# Shaping a minibinder against a DUF6916 protein

Our target is a bacterial DUF6916 domain-containing protein; the sequence may cover just one domain of it. The site spans several strands and their neighbouring loops, with a mix of hydrophobic, polar and charged side chains.

Target sequence: MLDTVKRKDFAKHLKETFHVQADLPEPLAFKLIEVNKLGSKKKKGEKGRRPFSVIFRGPADRILPQRIYQVSHKKMGTFDLFLVPVGQDAHGIQYEALFT

We start from a two-helix binder of 69 residues: MSALERFFEKYKETFPKLKKFNRKMAELVVEIAEEKDESRRAALEKELEEYFEENQRIDERFLEEIERQ

Co-folded model of the target and the binder:
């Protein structure tokens, strides 16, 4: 379940390929390039969840609109992620997914 | 320069603003879900609403152009 996926599950698969279904004949290859902790660090005795995000890099020749995409990975399975384009570099377009 | 490269150059400052805004929103959503005190939760919900209203200042043309890609 996406609700039980943790930051460390994604961290194990840094630099691995995920496949994004974008209503094309073939899924697009996205590379997981960042896993980030968000929010303030918890102080001793504080409870609560710390949000995190992941950054994928997709093909350089197109930009996907922000929406929910079906994403798959050989070990993590198939799940839906809301992907937002947030930048580019020499190797492609970067997309962020937020986990709260 | 390709059309896509020109698009990213035109909106180069918009992308970091969207990223920062979305990350702050995610932080607030978690704080609201975990806050037990009704008064503090209402204050957080008001802060979240204010951030949403501020998002209306992100360039609408940027959002429309992404949809057309």
């Amino acid at each position: 379940m996406l609700d039980t996926v943790k930051r460390k599950d994604f961290a194990k698969h840094l630099k691995e390929t995920f496949h994004v279904q974008a209503d094309l004949p073939e899924p697009l290859a996205f590379k997981l390039i960042e896993v980030n902790k968000l929010g303030s660090k918890k102080k001793k005795g504080e409870k609560g969840r710390r949000p995190f995000s992941v950054i994928f890099r997709g093909p350089a020749d197109r930009i996907l609109p922000q929406r929910i995409y079906q994403v798959s990975h050989k070990k993590m399975g198939t799940f839906d992620l809301f992907l937002v384009p947030v930048g580019q570099d020499a190797h492609g377009i970067q997309y962020e997914a937020l986990f709260t | 320069m390709s059309a896509l490269e020109r698009f990213f150059e035109k909106y180069k400052e918009t992308f970091p603003k969207l990223k920062k805004f979305n990350r702050k929103m995610a932080e607030l959503v978690v704080e609201i879900a975990e806050e037990k005190d009704e008064s503090r939760r209402a204050a957080l919900e008001k802060e979240l609403e204010e951030y949403f209203e501020e998002n209306q200042r992100i360039d609408e043309r940027f959002l429309e152009e992404i949809e057309r890609q």

Structures and outcomes here are all computed: a prediction, not an assay, decides each verdict. Each round changes the binder and compares the result with the template, the best design so far.

## Round 1: F15N, A26I, V29S

On the binder's first helix, F15 rests on target P85, V86 and G87, A26 meets target L98, and V29 grazes target T100. Do F15N, A26I and V29S leave binding unchanged?

No, predicted binding goes down. The variant cannot be placed reliably on the target. Losing an aromatic ring from a hydrophobic patch is a plausible cause, but the three changes cannot be separated.

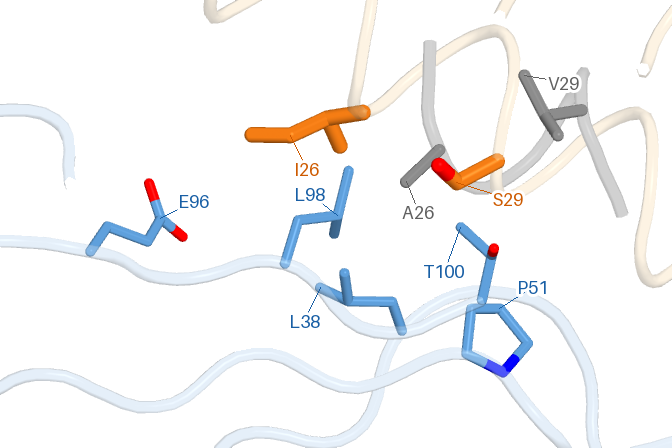
A26I and V29S near target L38, P51, L98 and T100, with old side chains gray, new ones orange and target residues blue. Dashes in these pictures mark polar contacts in a single prediction; some don't hold up in repeat predictions, and the text doesn't count them.

## Round 2: E34R

Further along that helix, E34 only brushes target K42, K47 and G48. Can we make E34R without worrying about losing binding?

Yes, predicted binding holds about steady. The pose is uncertain, so we cannot say what the arginine reaches. We keep the starting template.

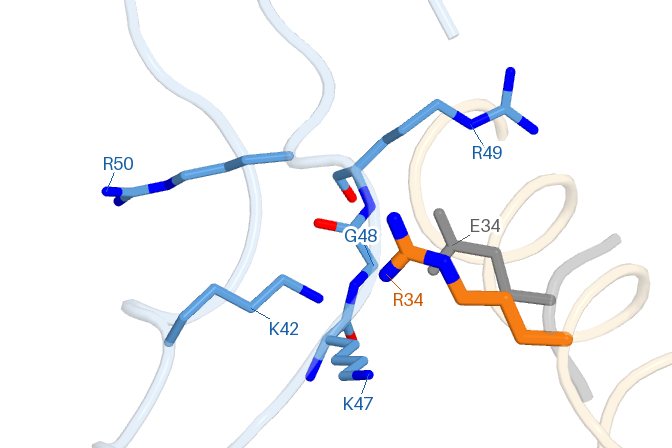
E34R laid onto the template's pose, near target K42, K47 and R49.

## Round 3: F15Y, E27S, Q69M

Binder F15 covers target P85 to G87, E27 hydrogen-bonds to the backbone of target G39, and the terminal Q69 touches target I63. Do F15Y, E27S and Q69M leave affinity intact?

No, predicted affinity drops, and no dependable pose emerges. Serine may be too short to reach the target's loop, or tyrosine's hydroxyl may fit poorly.

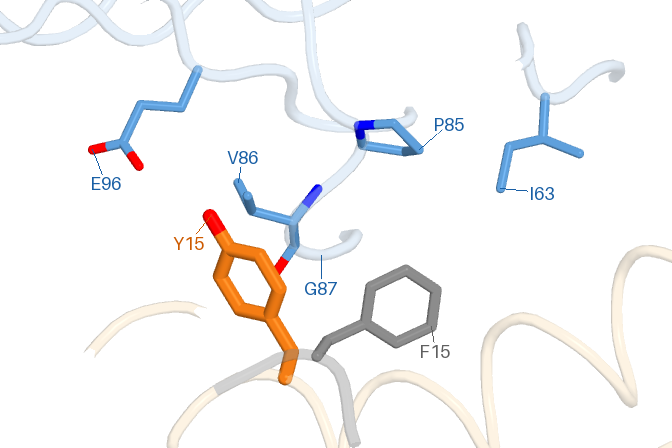
F15Y laid onto the template's pose, near target P85, V86 and G87.

## Round 4: F15L, K19E, A26Y

Beside the binder's F15, K19 lies against target V86, while A26 faces target L98. What do F15L, K19E and A26Y mean for binding?

Reduced binding is predicted, with the placement unresolved. A smaller side chain, a reversed charge and a bulky ring arrive together, and any could be responsible.

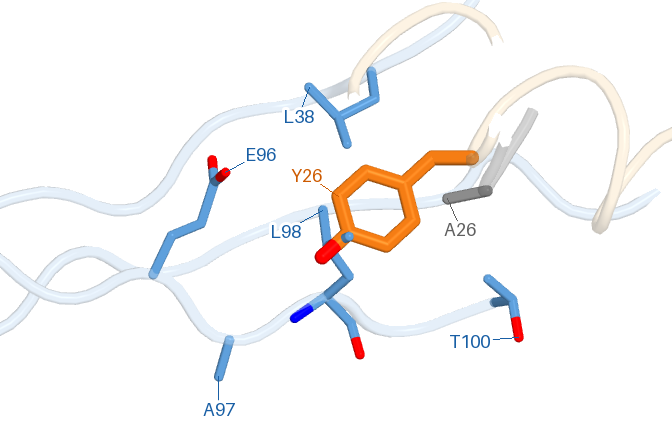
A26Y laid onto the template's pose, near target L38, E96 and L98.

## Round 5: A26P, E27D

These binder neighbours touch target L98 and G39, respectively. Do A26P and E27D leave binding intact?

No, they impair predicted binding, and the pose is in doubt. Proline tends to disrupt a helix, and the shorter aspartate may miss the target's backbone.

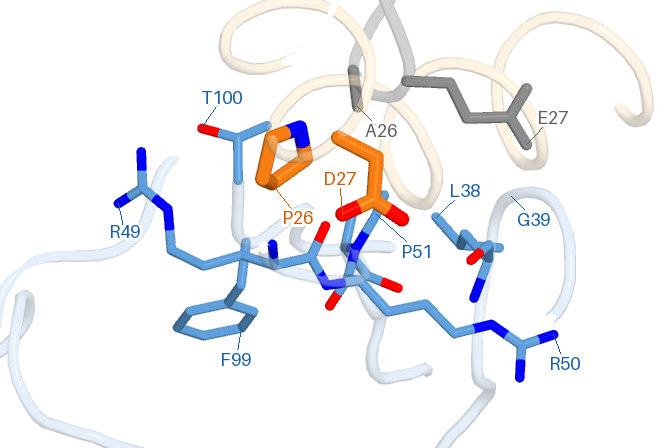
A26P and E27D laid onto the template's pose, near target L38, G39 and P51.

## Round 6: K19L, A26V

Binder K19 and A26 meet the target's hydrophobic V86 and L98. Do K19L and A26V affect how the binder binds?

They seem to: predicted binding weakens, with no trustworthy pose. Adding hydrophobic side chains opposite hydrophobic partners does not guarantee a fit.

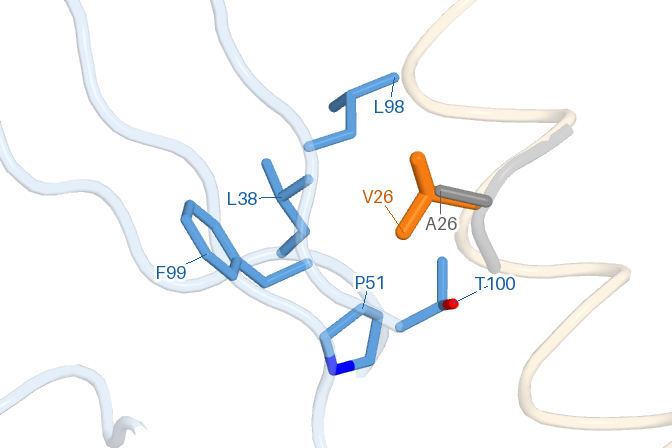
A26V laid onto the template's pose, near target L38, P51 and L98.

## Round 7: K19L

Now take just the binder lysine that rests on target V86. Does K19L leave binding unchanged?

No, predicted binding goes down, so round 6's loss need not involve A26V. There is no reliable pose to explain it. Perhaps lysine suits this spot because its long chain covers the valine while its positive tip stays in water.

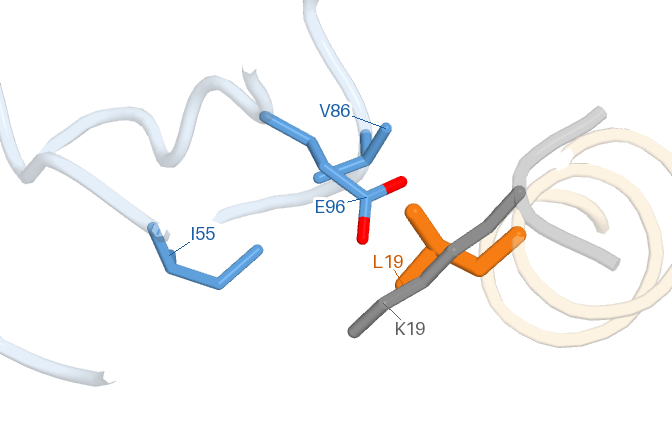
K19L laid onto the template's pose, near target I55, V86 and E96.

## Round 8: V30Q

Binder V30, on the first helix, sits against target P51 and T100. Can we make V30Q without losing binding?

Yes, binding is predicted to improve, and this becomes the template. Glutamine keeps target P51, reaches G39 and S40, and hydrogen-bonds to the S40 backbone. Its longer, polar side chain probably suits the loop's exposed backbone.

The pose also shifts. Binder L4 leaves target D61 to I63, while binder Y11 gains target I63, P65 and a hydrogen bond to the Q66 backbone.

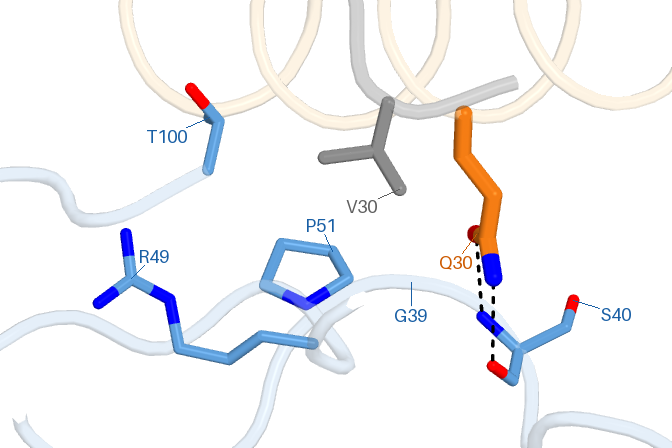
V30Q near target G39, S40, P51 and T100.

## Round 9: L18M

In this template, binder L18 rests on target V84 and P85. Does L18M leave affinity intact?

No, predicted affinity drops. Methionine keeps only target V84, the pose moves, and binder Y11 loses the contacts it just gained. Leucine's branched shape may seat the helix better.

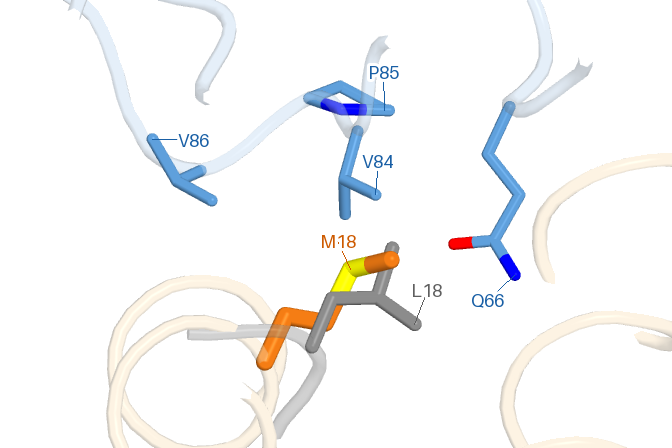
L18M near target V84, P85 and V86.

## Round 10: K12H, D59Y

Binder K12 touches target I63 and hydrogen-bonds to target Q88. On the binder's second helix, D59 hydrogen-bonds to target Q66. What follows from K12H and D59Y?

Sharply reduced binding is predicted, with no credible pose. Rings may be unable to reproduce those hydrogen bonds, though we cannot tell which change costs more.

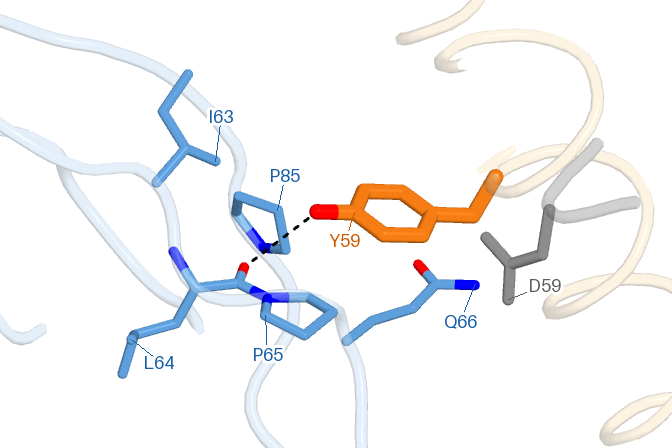
D59Y near target I63, P65 and Q66.

## Round 11: Y11F, K19E, A26M

Binder Y11 contacts target I63, P65, P85 and the Q66 backbone. Binder K19 meets target V86, and A26 now nestles among target L38, P51 and L98. Do Y11F, K19E and A26M leave binding intact?

No, they severely impair predicted binding, and the pose is unreliable. Tyrosine's hydroxyl goes, lysine's charge flips and methionine may crowd a tight spot, but no cause is isolated.

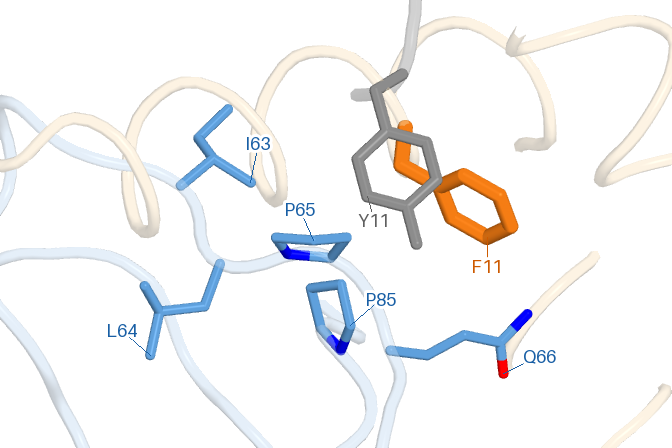
Y11F laid onto the template's pose, near target I63, P65, Q66 and P85.

## Round 12: R23L

Midway along the first helix, binder R23 lies against target L38 and forms a salt bridge with target E96. Does R23L affect binding?

It seems to: predicted binding weakens. The variant's placement is uncertain, but leucine cannot form that salt bridge, which is the likely cost.

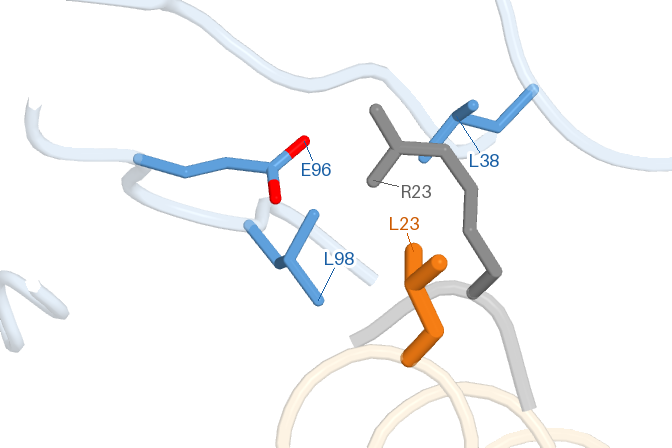
R23L near target L38, E96 and L98.

## Round 13: E34R

With Q30 in the template, binder E34 sits close to the like-charged target E46. Does E34R leave binding unchanged?

No, predicted binding goes up, and we carry it forward. Arginine forms a salt bridge with target E46 and hydrogen-bonds to target S40 and the K41 backbone. It also lies against target K43, despite their shared charge. Binder Q30 gains a further hydrogen bond to target S40, while binder Y11 loses target P65 and Q66.

Turning repulsion into attraction probably explains the gain. The same change was neutral in round 2, which suggests it depends on the arrangement that Q30 brings.

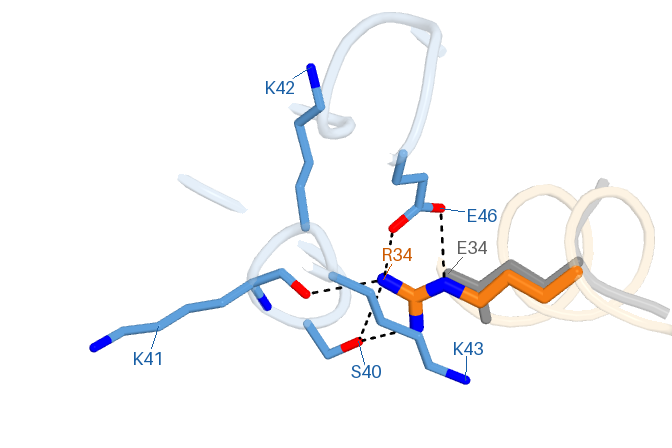
E34R near target S40, K41, K43 and E46.

## Round 14: L18T

Binder L18 now touches only target V84. Can we make L18T without losing binding?

No, binding is expected to drop. Threonine keeps that contact and adds a hydrogen bond to the target's P85 backbone, but binder F15 loses target I63 and I93. As with methionine, the likely lesson is that leucine's shape helps position its neighbours.

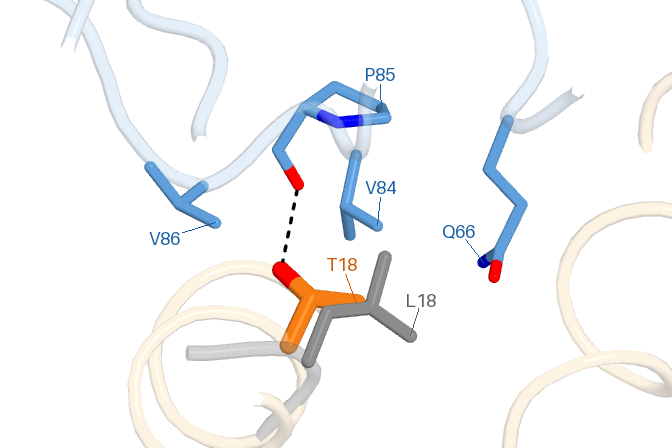
L18T near target V84, P85 and V86.

## Round 15: R23E

Binder R23 still touches target L38 and pairs with target E96. Does R23E leave affinity intact?

No, predicted affinity drops. Glutamate keeps the L38 contact but puts a negative charge beside target E96. Binder Y11 and K12 also lose contacts, while L4 regains some. Together with R23L, this suggests that position 23 needs its positive charge.

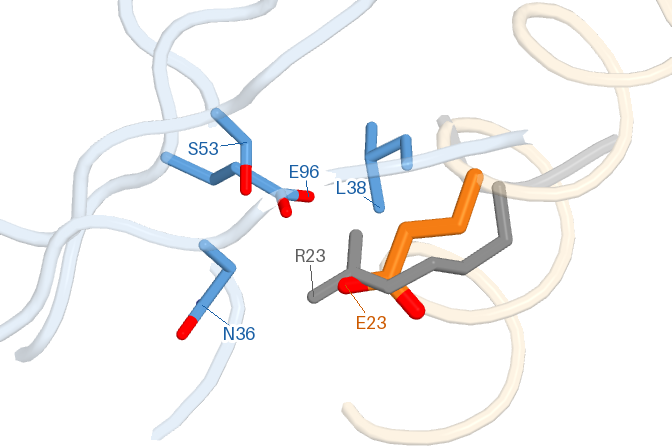
R23E near target L38, S53 and E96.

## Round 16: Y11M, A33R, L63M

Binder Y11 rests on target I63 and P85, whereas A33 on the first helix and L63 on the second have no lasting target contact. What do Y11M, A33R and L63M mean for binding?

Enhanced binding is predicted, and all three enter the template. Binder M63 meets target P65, R33 grazes target R49 and T100, and M11 makes no consistent contact. Binder F7 and F62 gain target I63, while binder K12 loses it. Better hydrophobic cover of the target's I63 and P65 may help, but no single change earns the credit.

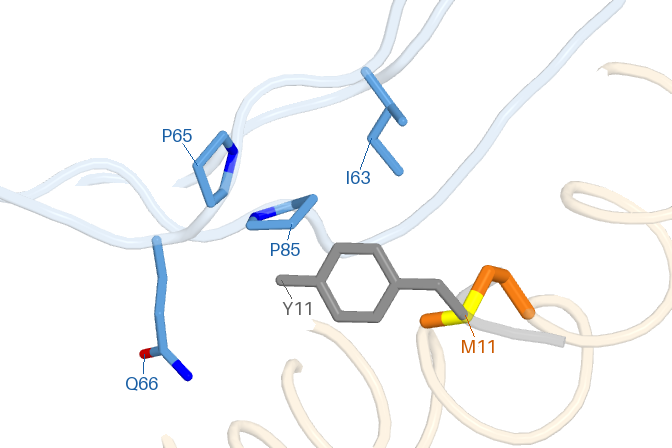
Y11M near target I63, P65 and P85.

## Round 17: N55S, E67A

On the binder's second helix, N55 just reaches target Q66, and E67 has no regular partner on the target. Do N55S and E67A leave binding intact?

Yes, and they greatly improve predicted binding, so both stay. Binder S55 hydrogen-bonds to target Q66 through side chain and backbone, while A67 remains out of contact. Elsewhere, binder M11 gains target Q88, V29 gains target T100, and R33 hydrogen-bonds to the target's R49 backbone.

The smaller serine may let the helix approach more closely, although an indirect effect of E67A remains possible.

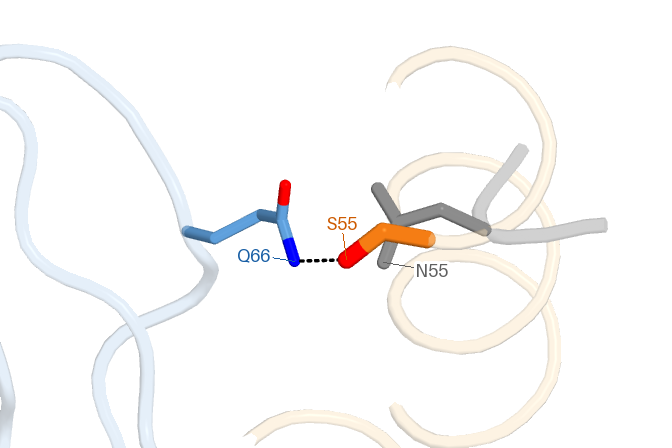
N55S beside target Q66.

## What this target wants

The best design comes from round 17 and carries Y11M, V30Q, A33R, E34R, N55S, L63M and E67A. Its interface is confidently modelled, and its predicted binding is far better than the start's.

Final sequence: MSALERFFEKMKETFPKLKKFNRKMAELVQEIRREKDESRRAALEKELEEYFEESQRIDERFMEEIARQ

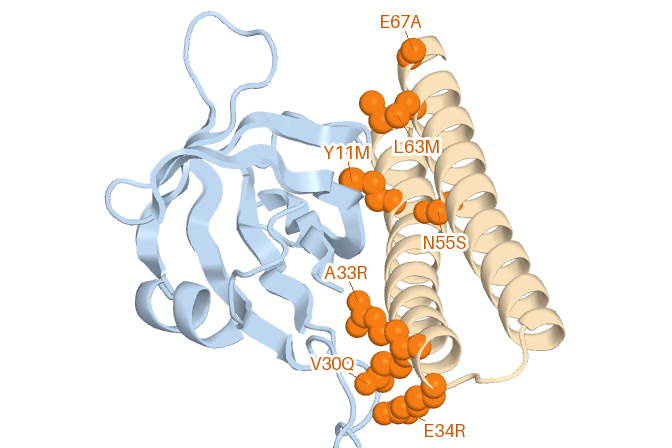
The final complex, with the target pale blue, the binder pale orange and side chains that differ from the start as orange spheres.

The predictions favor hydrophobic cover across the middle of the site: binder F15 and L18 on target V84 to G87, with K19 alongside. Binder F7, M11, F62 and M63 cover target I63 and P65, and binder F52 meets target F82.

Around that cover, they favor polar side chains with specific partners. Binder R23 pairs with target E96, while Q30 and R34 hold the target's loop around S40, with R34 also pairing with E46. Binder S55 and D59 hydrogen-bond to target Q66.

They disfavor removing the positive charge at binder position 23, putting leucine at 19, or replacing L18 with methionine or threonine. Every variant that replaces binder F15 or the small A26 also fares worse, though always alongside other changes, so keeping those two is prudent rather than proven.